Tuning a nanobody against a Shewanella DUF7683 protein

The target, a DUF7683 domain-containing protein from Shewanella (possibly one domain of it): MSKWYVVWYEKNGEKMIGEQSIALTLPEIREVLGVEADNPLEGCWPVKEGAAKHLSERVDMTINLVKFDYFLESYS

The starting binder, a nanobody of 119 residues: QVQLQESGGGLVQAGGSLRLSCAASGSISGIIRMGWYRQAPGKLRELVAAINSNGNTIYADSVKGRFTISRDNAKNTVYLQMNSLKAEDTAVYYCNARRKSGGYVYEYWGQGTQVTVSS

In silico complex, binder last:
Amino acid sequence: MSKWYVVWYEKNGEKMIGEQSIALTLPEIREVLGVEADNPLEGCWPVKEGAAKHLSERVDMTINLVKFDYFLESYS
Amino acid sequence: QVQLQESGGGLVQAGGSLRLSCAASGSISGIIRMGWYRQAPGKLRELVAAINSNGNTIYADSVKGRFTISRDNAKNTVYLQMNSLKAEDTAVYYCNARRKSGGYVYEYWGQGTQVTVSS
Repeated sequence: MSKWYVVWYEKNGEKMIGEQSIALTLPEIREVLGVEADNPLEGCWPVKEGAAKHLSERVDMTINLVKFDYFLESYS
Repeated sequence: QVQLQESGGGLVQAGGSLRLSCAASGSISGIIRMGWYRQAPGKLRELVAAINSNGNTIYADSVKGRFTISRDNAKNTVYLQMNSLKAEDTAVYYCNARRKSGGYVYEYWGQGTQVTVSS
């Protein structure tokens, strides 16, 4: 069973600022990202304005897209 | 844009050790993670180990305590020290790099290096 994480980095850099596990199901992750129901969700997925809104509706975290780049990923 | 060159694979007896190397070249600014995946015949590719730009490491449960990933930033090279090798570690090992640019992450793969563990 895959665990999902939100990871974020400096906007114009490589430094990882934070990492937070999230308790979302695969369908919810697909809804946040706006991808097809059969998307295998491999890799590291950017959280842009639309996805950030959907994510903040489902998890308790403050997202600042001016300062940071955010990504959703699973380790599996 | 990023080229990954693996080396260090080969044939080794069970219980033995190997050290894999992966040198990154090209557009290496923005690399946020490097690591190793492996694929045995008839199986899906799986993450073995990774090291993030902040130095944090990730290991598959099957290799914890036996494998160690490290990075030499001056050489843009990651290493996988593989100790106490078992037959089930036999696979092609692929280097992987993730590069962040423009708010996106791009993945790059090496050509793979064969590791064969004989009993």

The site consists of target strands carrying Tyr9, Phe71, Glu73 and Tyr75, and neighboring loops carrying Glu14, Met16, Cys44 and Lys48. All three of the nanobody's binding loops, CDR1, CDR2 and CDR3, reach it. Residues are numbered sequentially along each chain, not by an antibody scheme, and mutations are always in the binder. All structures and effects here are computed predictions, unverified by experiment.

The first candidate, Ser29Leu + Glu107Phe, is predicted to be unfavorable for binding. Originally, Ser29 in CDR1 grazes the target's Glu14, and Glu107 in CDR3 grazes its Gly43 and Cys44. With both made hydrophobic, no reliable pose emerges, so the cause is unclear. The starting design stays.

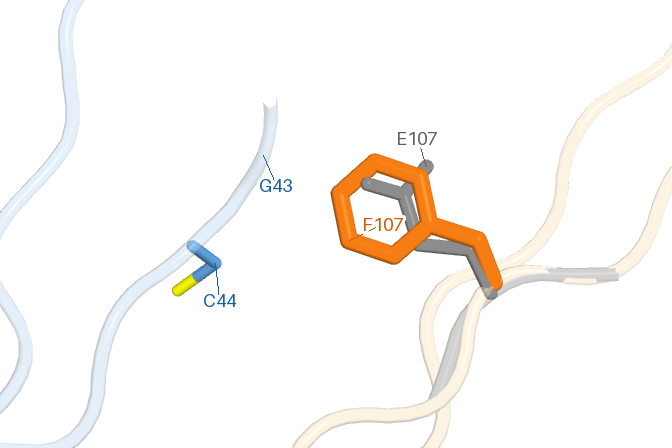
Glu107Phe beside target Gly43 and Cys44, with the old side chain gray, the new one orange and the target's residues blue. In every panel, a dashed line is a polar contact in that particular model; the discussion ignores those that don't recur across predictions.

In the Ile32Pro + Asn56Arg variant, the modelled interaction is greatly strengthened. Pro32 gives up the isoleucine's packing on target Tyr9 and Glu14, while Arg56 in CDR2 just reaches target Glu19, which its charge suits. The pose shifts, bringing the binder's Leu47 and Ala50 against target Tyr75. That repositioning may matter more than either side chain's own contacts. Both mutations carry forward.

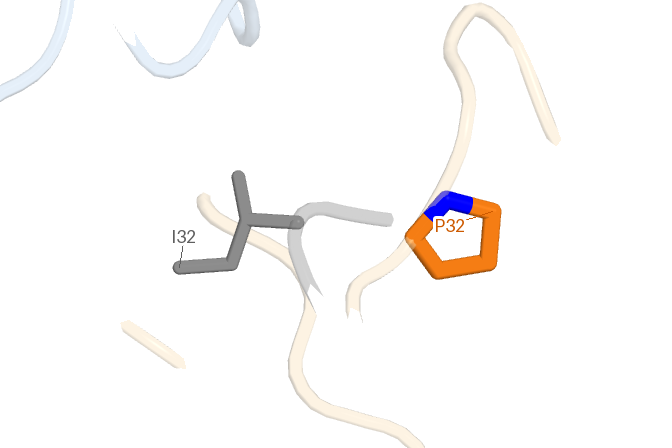
Ile32Pro, with no target residue close enough to be drawn.

Ile58Lys brings a large predicted loss of affinity. This CDR2 isoleucine packs on target Tyr5 and Tyr75; lysine keeps Tyr75 and hydrogen-bonds to target Ser74. But the pose moves, and the binder's Arg33 loses its salt bridge to target Glu73, perhaps costing more than the new bond returns.

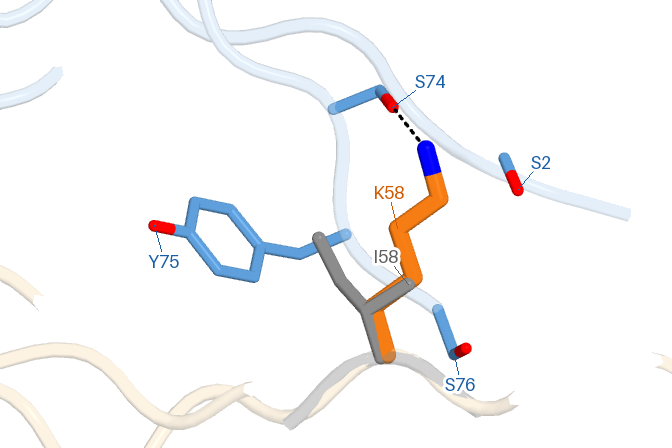
Ile58Lys among target Ser74, Tyr75 and Ser76.

Following Gly30Tyr + Arg98Gly, the complex is expected to be much less stable. Tyr30 gains packing on target Glu14. In CDR3, however, Arg98 packs on target Cys44, pairs with Glu73 and bonds to the Ser74 backbone, and glycine replaces none of this. The pose shifts too, and neither mutation is kept.

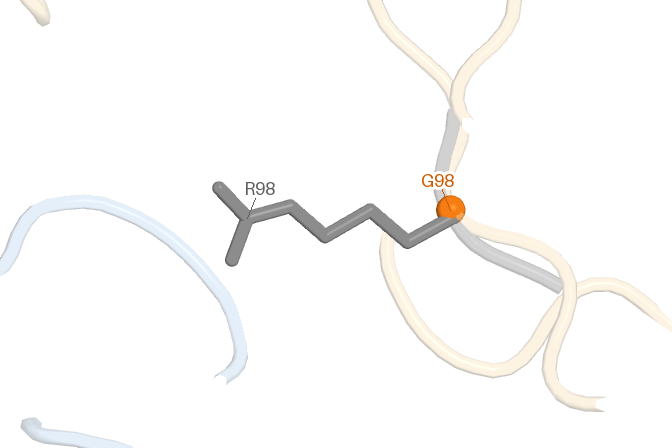
Arg98Gly, with no target residue near enough to appear.

With Ala50Pro + Lys100Asn + Gly103Ser + Tyr104Met in place, the binder is predicted to fall far short of the best design so far. No dependable pose remains. Ala50 had rested on target Tyr75, while Gly103 and Tyr104 made only glancing contacts. Lys100 is a plausible suspect: it had packed on target Tyr9 and Phe71, paired with Asp69 and bonded to the backbone of Glu10, Lys11 and Gly13. Asparagine lacks its reach and charge.

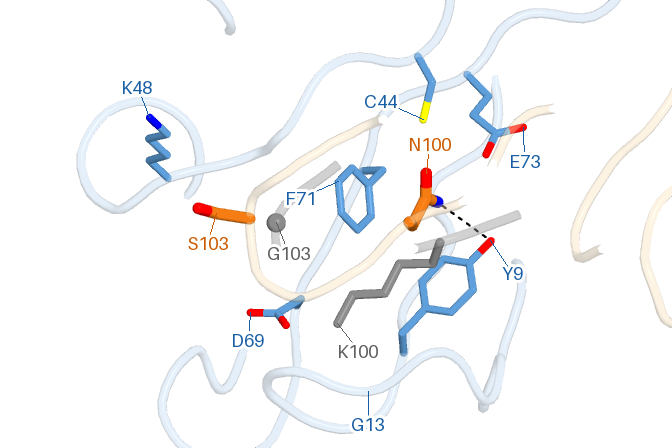
Lys100Asn and Gly103Ser near target Tyr9, Gly13, Asp69 and Phe71.

The computed verdict on Ser29Asn + Arg98Leu is reduced binding. Asn29 loses the serine's hydrogen bond to target Glu14. Leu98 packs on target Gly43 and Cys44 but cannot replace the arginine's polar bonds. As the pose shifts, the binder's Arg33 also parts from target Glu73. This pair is dropped.

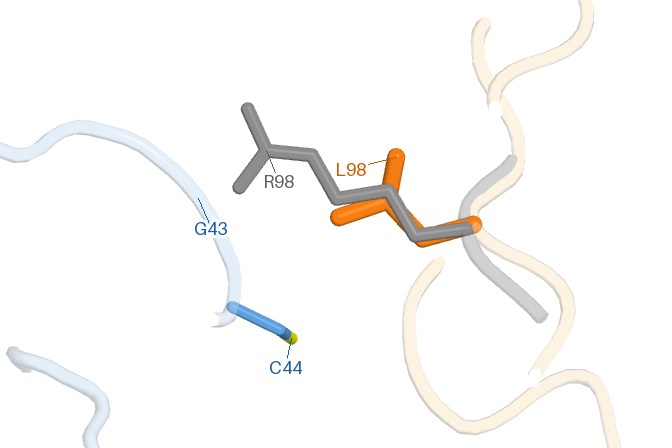
Arg98Leu beside target Gly43 and Cys44.

Gly30Arg + Asn54Phe + Ile58Lys + Arg98Ser is predicted to be favorable for binding. Asn54 in CDR2 only brushes target Ile17, whereas phenylalanine spreads across target Val7, Met16, Gly18 and Glu19. Arg30 packs on target Met16, Lys58 bonds to target Ser74, and Ser98 surrenders the arginine's bonds. In the shifted pose, the binder's Arg33 trades target Glu73 for Glu42. No single mutation can take the credit, but the costs of Lys58 and of losing Arg98 appear to depend on context. All four carry forward.

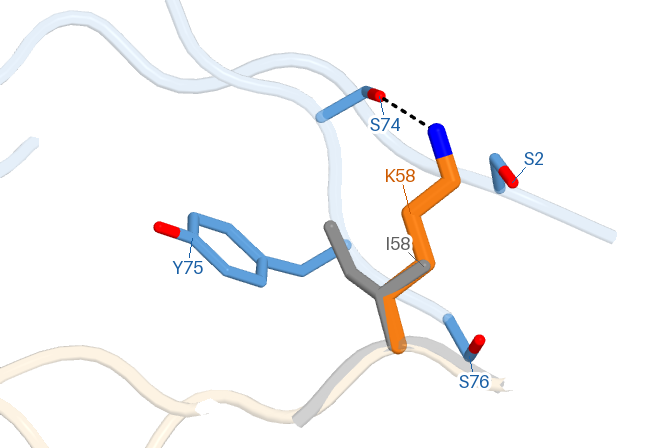
Ile58Lys next to target Ser74, Tyr75 and Ser76.

In the Gly102Tyr variant, the predicted interaction is preserved. This CDR3 glycine skims target Lys48 and Asp69, while tyrosine packs on target Asn12. The binder's Ser29 and Arg99 lose their bonds to target Glu14, possibly cancelling that gain. Glycine stays.

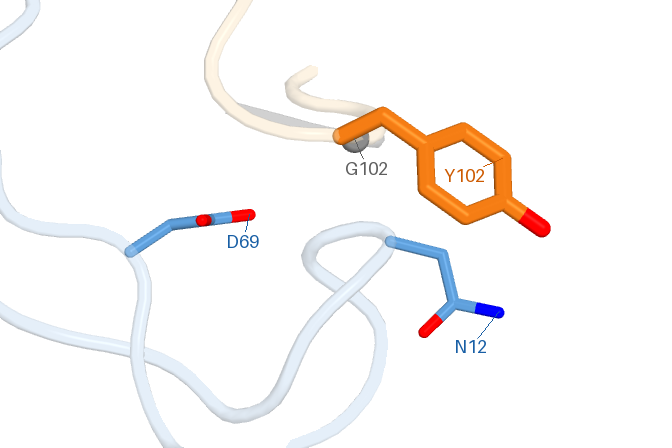
Gly102Tyr near target Asn12 and Asp69.

For Ser29Asn + Gly102Pro, predicted affinity drops sharply. Asn29 still bonds to target Glu14, and Pro102 lightly touches target Lys11, Asn12 and Asp69. Farther off, the binder's Arg33, Asn52 and Tyr59 lose hydrogen bonds to target Tyr75 and Ser76. Proline may constrain CDR3 awkwardly, but the local contacts do not explain the drop.

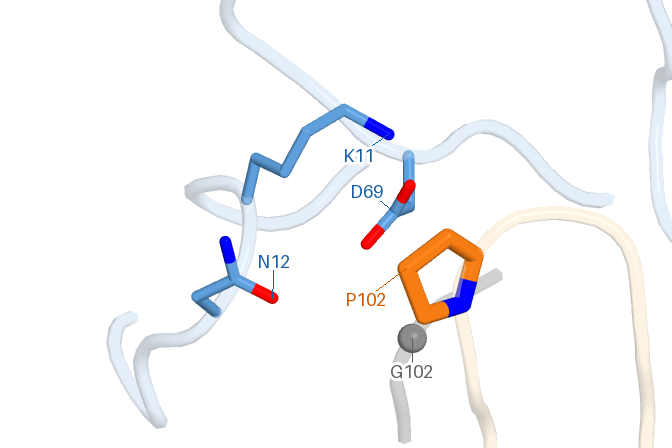
Gly102Pro near target Lys11, Asn12 and Asp69.

Following Pro32Ile, the modelled complex is more stable. Proline here packs only on target Tyr9, while the restored isoleucine also reaches Cys44 and Phe71, probably filling this hydrophobic patch better. The binder's Arg30 gains a backbone hydrogen bond to target Glu14, although Ser29 and Arg99 lose their bonds to it. Even a residue that arrives in a successful pair can be worth reversing. This becomes the best design so far.

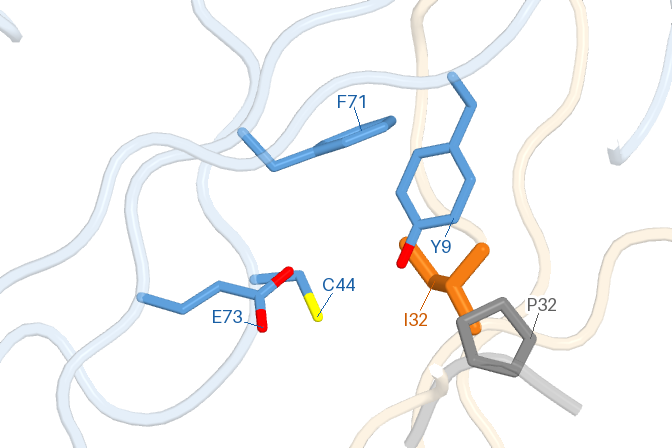
Pro32Ile among target Tyr9, Cys44, Phe71 and Glu73.

With Arg33Val in place, the binder is expected to underperform the best design so far by a wide margin. This CDR1 arginine pairs with target Glu42, packs on Gly43 and Cys44, and hydrogen-bonds to Tyr75. Short, uncharged valine keeps only Cys44. The binder's framework residues Tyr37 and Leu47 also leave target Glu42, suggesting that the arginine secures this whole edge.

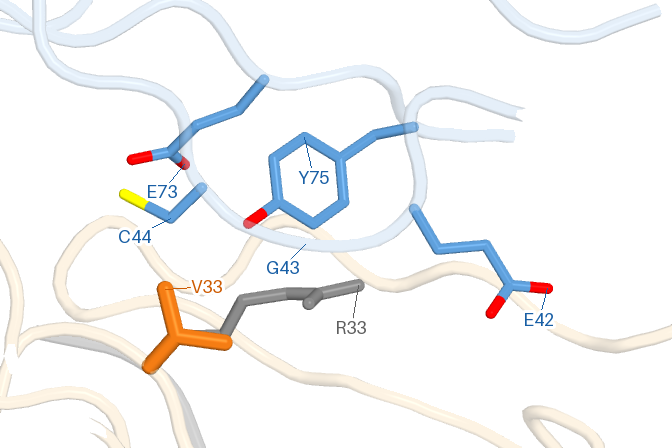
Arg33Val with target Glu42, Gly43, Cys44 and Tyr75.

The predicted verdict on Ser98Tyr + Lys100Tyr + Gly102Phe + Gly103Phe is weaker binding. Tyr98 adds packing on target Gly43 and Cys44, Phe102 finds no lasting partner, and Phe103 bonds through its backbone to target Lys48. Tyr100 packs on target Asp69 and Phe71 but forfeits the lysine's salt bridge and its bonds to the target backbone. The added rings seem a poor trade for that polar network.

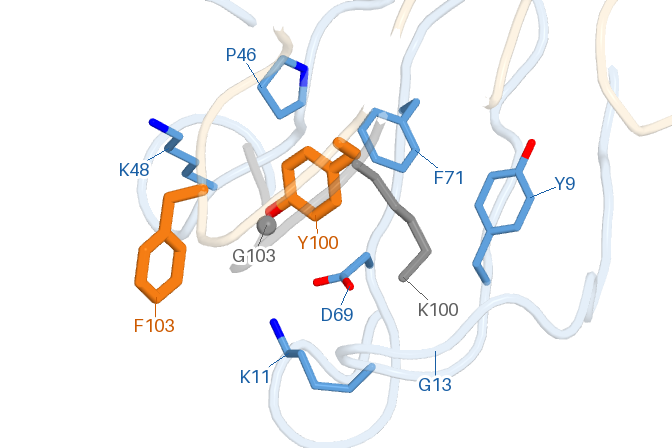
Lys100Tyr and Gly103Phe near target Tyr9, Lys48, Asp69 and Phe71.

Arg30Lys is computed to be neutral for binding. Lysine keeps the packing on target Gly13 but loses the arginine's contacts with target Glu14, which thus appear dispensable. Arg30 stays.

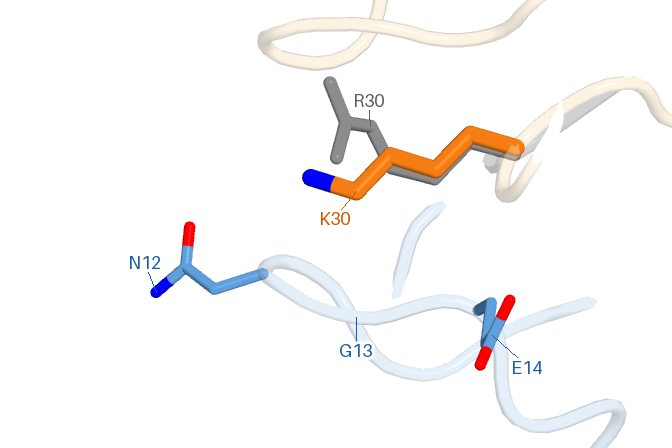
Arg30Lys beside target Asn12, Gly13 and Glu14.

In the Ser53Ile + Phe54Asn + Lys58Ile + Tyr104Glu variant, the modelled interaction is weakened. Ile53 keeps target Tyr9 but loses Met16, Asn54 retains only Met16 from the ring's broad footprint, and Ile58 cannot hydrogen-bond to target Ser74. Glu104 swaps packing on target Lys48 for a salt bridge. That apparently fails to offset the losses, which include the bond between the binder's Arg33 and target Glu42.

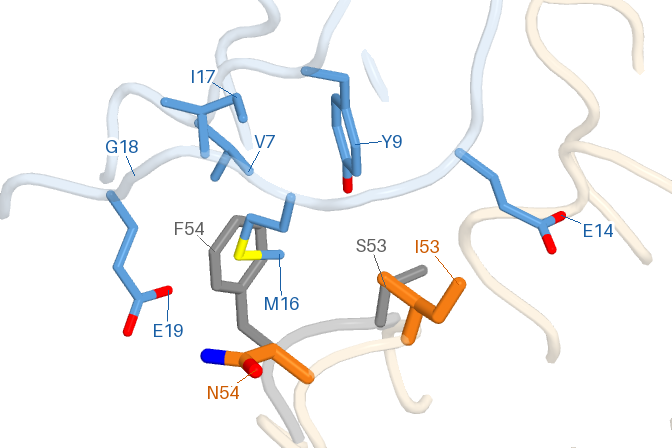
Phe54Asn and Ser53Ile near target Val7, Tyr9, Met16 and Glu19.

Arg33Lys + Tyr59Phe gives a steep loss in predicted affinity. Phe59 in CDR2 preserves the backbone bond to target Ser76, making position 33 the likelier cause. Lysine packs on target Cys44 and Tyr75 but makes neither the Glu42 salt bridge nor the Tyr75 hydrogen bond. Positive charge alone seems insufficient without arginine's longer reach and forked tip.

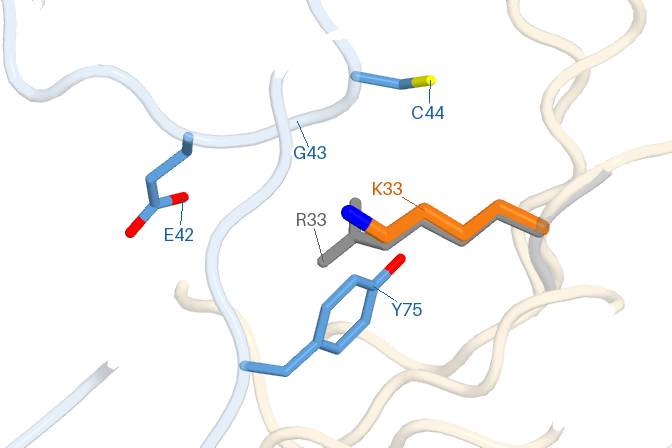
Arg33Lys with target Glu42, Gly43, Cys44 and Tyr75.

Following Phe54Ser + Tyr104Gly, the complex is predicted to be about equally stable. Gly104 gives up firm packing on target Lys48. Ser54 loses most of the ring's packing but keeps target Met16 and hydrogen-bonds to Glu19, while the binder's Asn52 and Ser53 gain bonds to target Glu19 and Tyr9, respectively. Polar contacts may be compensating for the ring. The best design so far is unchanged.

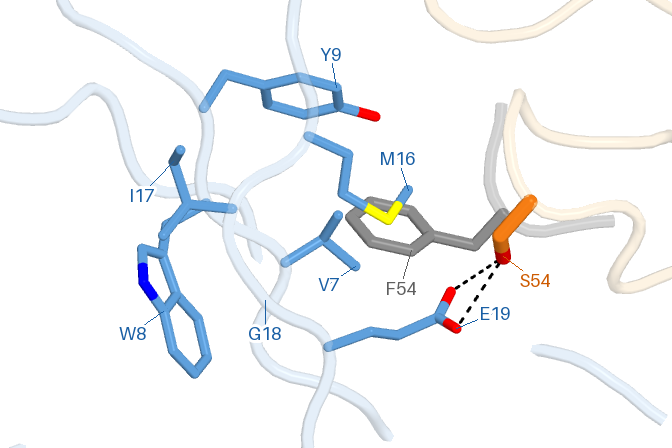
Phe54Ser near target Val7, Tyr9, Met16 and Glu19.

With Thr57Arg + Tyr59Lys in place, the binder is expected to roughly match the best design so far. Position 57 bonds to target Ser76 backbone to backbone, which arginine does just as threonine does. Lys59 loses the tyrosine's backbone bond to that serine at little apparent cost. Neither is adopted.

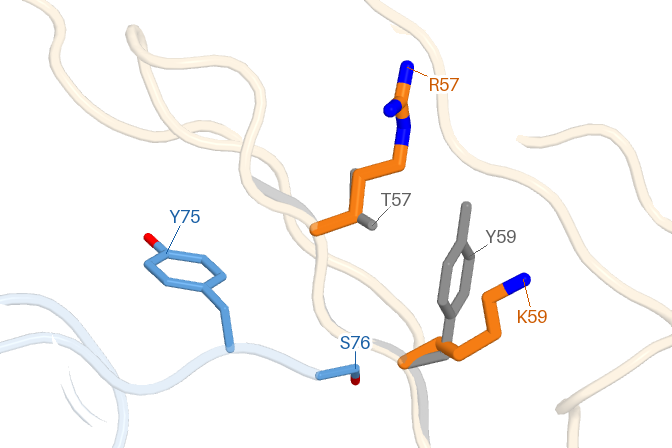
Thr57Arg and Tyr59Lys beside target Tyr75 and Ser76.

The modelled verdict on Phe54Asp + Lys58Ile is greatly reduced binding. Asp54 packs only on target Met16 and puts negative charge near target Glu19, where repulsion is plausible. Ile58 packs on target Ser74 and Tyr75 without the lysine's hydrogen bond, and the binder's Arg33 loses target Glu42. Either mutation could contribute.

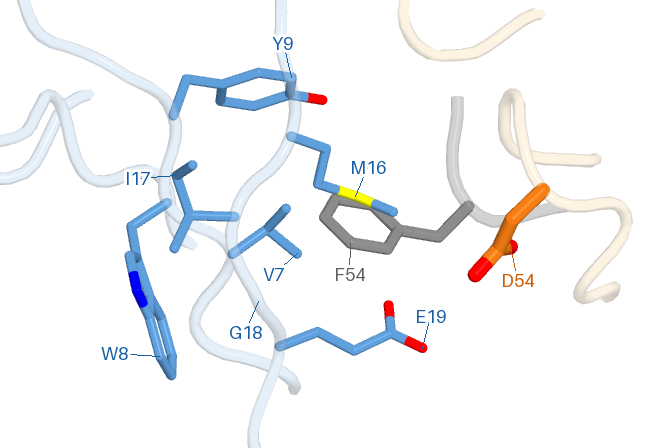
Phe54Asp near target Val7, Tyr9, Met16 and Glu19.

Phe54Arg is predicted to be unfavorable for binding. Arginine packs on target Met16 and bonds to the backbone of Met16 and Ile17, but forms no salt bridge with Glu19. It likely falls short because it abandons the ring's packing on target Val7 and Tyr9 while the binder's Arg33 loses its bonds to target Glu42 and Tyr75.

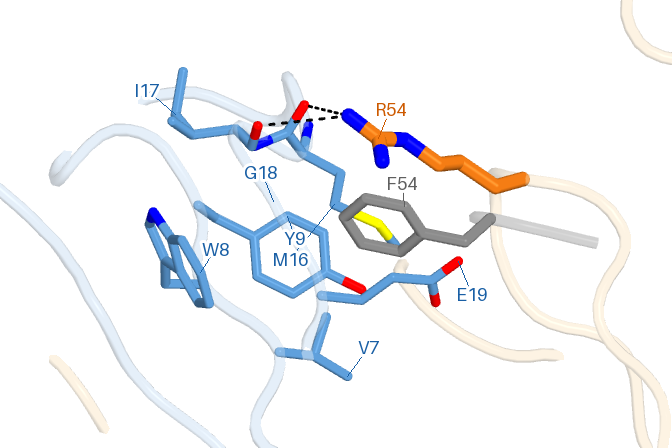
Phe54Arg near target Val7, Tyr9, Met16, Ile17 and Glu19.

The best design overall is the one produced by Pro32Ile. It differs from the start by Gly30Arg + Asn54Phe + Asn56Arg + Ile58Lys + Arg98Ser and is predicted to bind far better, with a confidently modelled interface.

Its sequence is: QVQLQESGGGLVQAGGSLRLSCAASGSISRIIRMGWYRQAPGKLRELVAAINSFGRTKYADSVKGRFTISRDNAKNTVYLQMNSLKAEDTAVYYCNASRKSGGYVYEYWGQGTQVTVSS

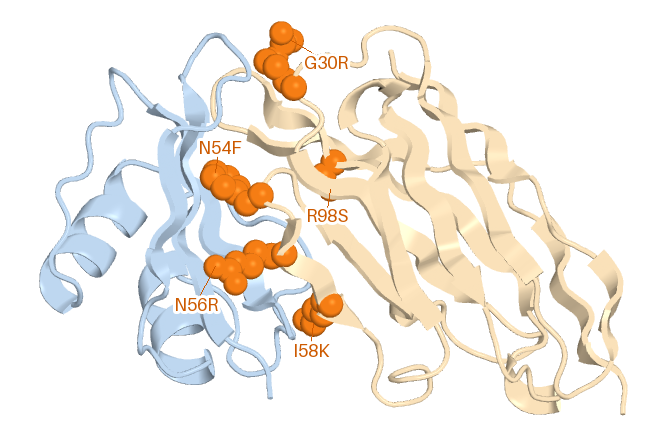
The final complex, with the target pale blue, the binder pale orange and side chains that differ from the start as orange spheres.

The predictions favor a binder that surrounds hydrophobic packing with well-placed positive side chains. Binder position 33 wants arginine, linking target Glu42 and Tyr75, and position 32 prefers isoleucine against target Tyr9, Cys44 and Phe71. Lys100 reaches target Asp69 and the nearby loop backbone, and Arg56 pairs with target Glu19, though neither is tested alone. Position 54 suits phenylalanine across target Val7, Tyr9 and Met16, with serine a comparable option alongside Gly104. Lys58, bonded to target Ser74, and a small Ser98 fit the final pose but are supported only in combination.

The predictions leave some freedom at binder positions 30, 57, 59, 102 and 104. They argue against valine at 33 and arginine at 54 and, less directly, against lysine at 33, aspartate at 54, proline at 102 and replacing Lys100. Because distant mutations repeatedly disturb Arg33, they also favor judging each change by what it does to the whole interface.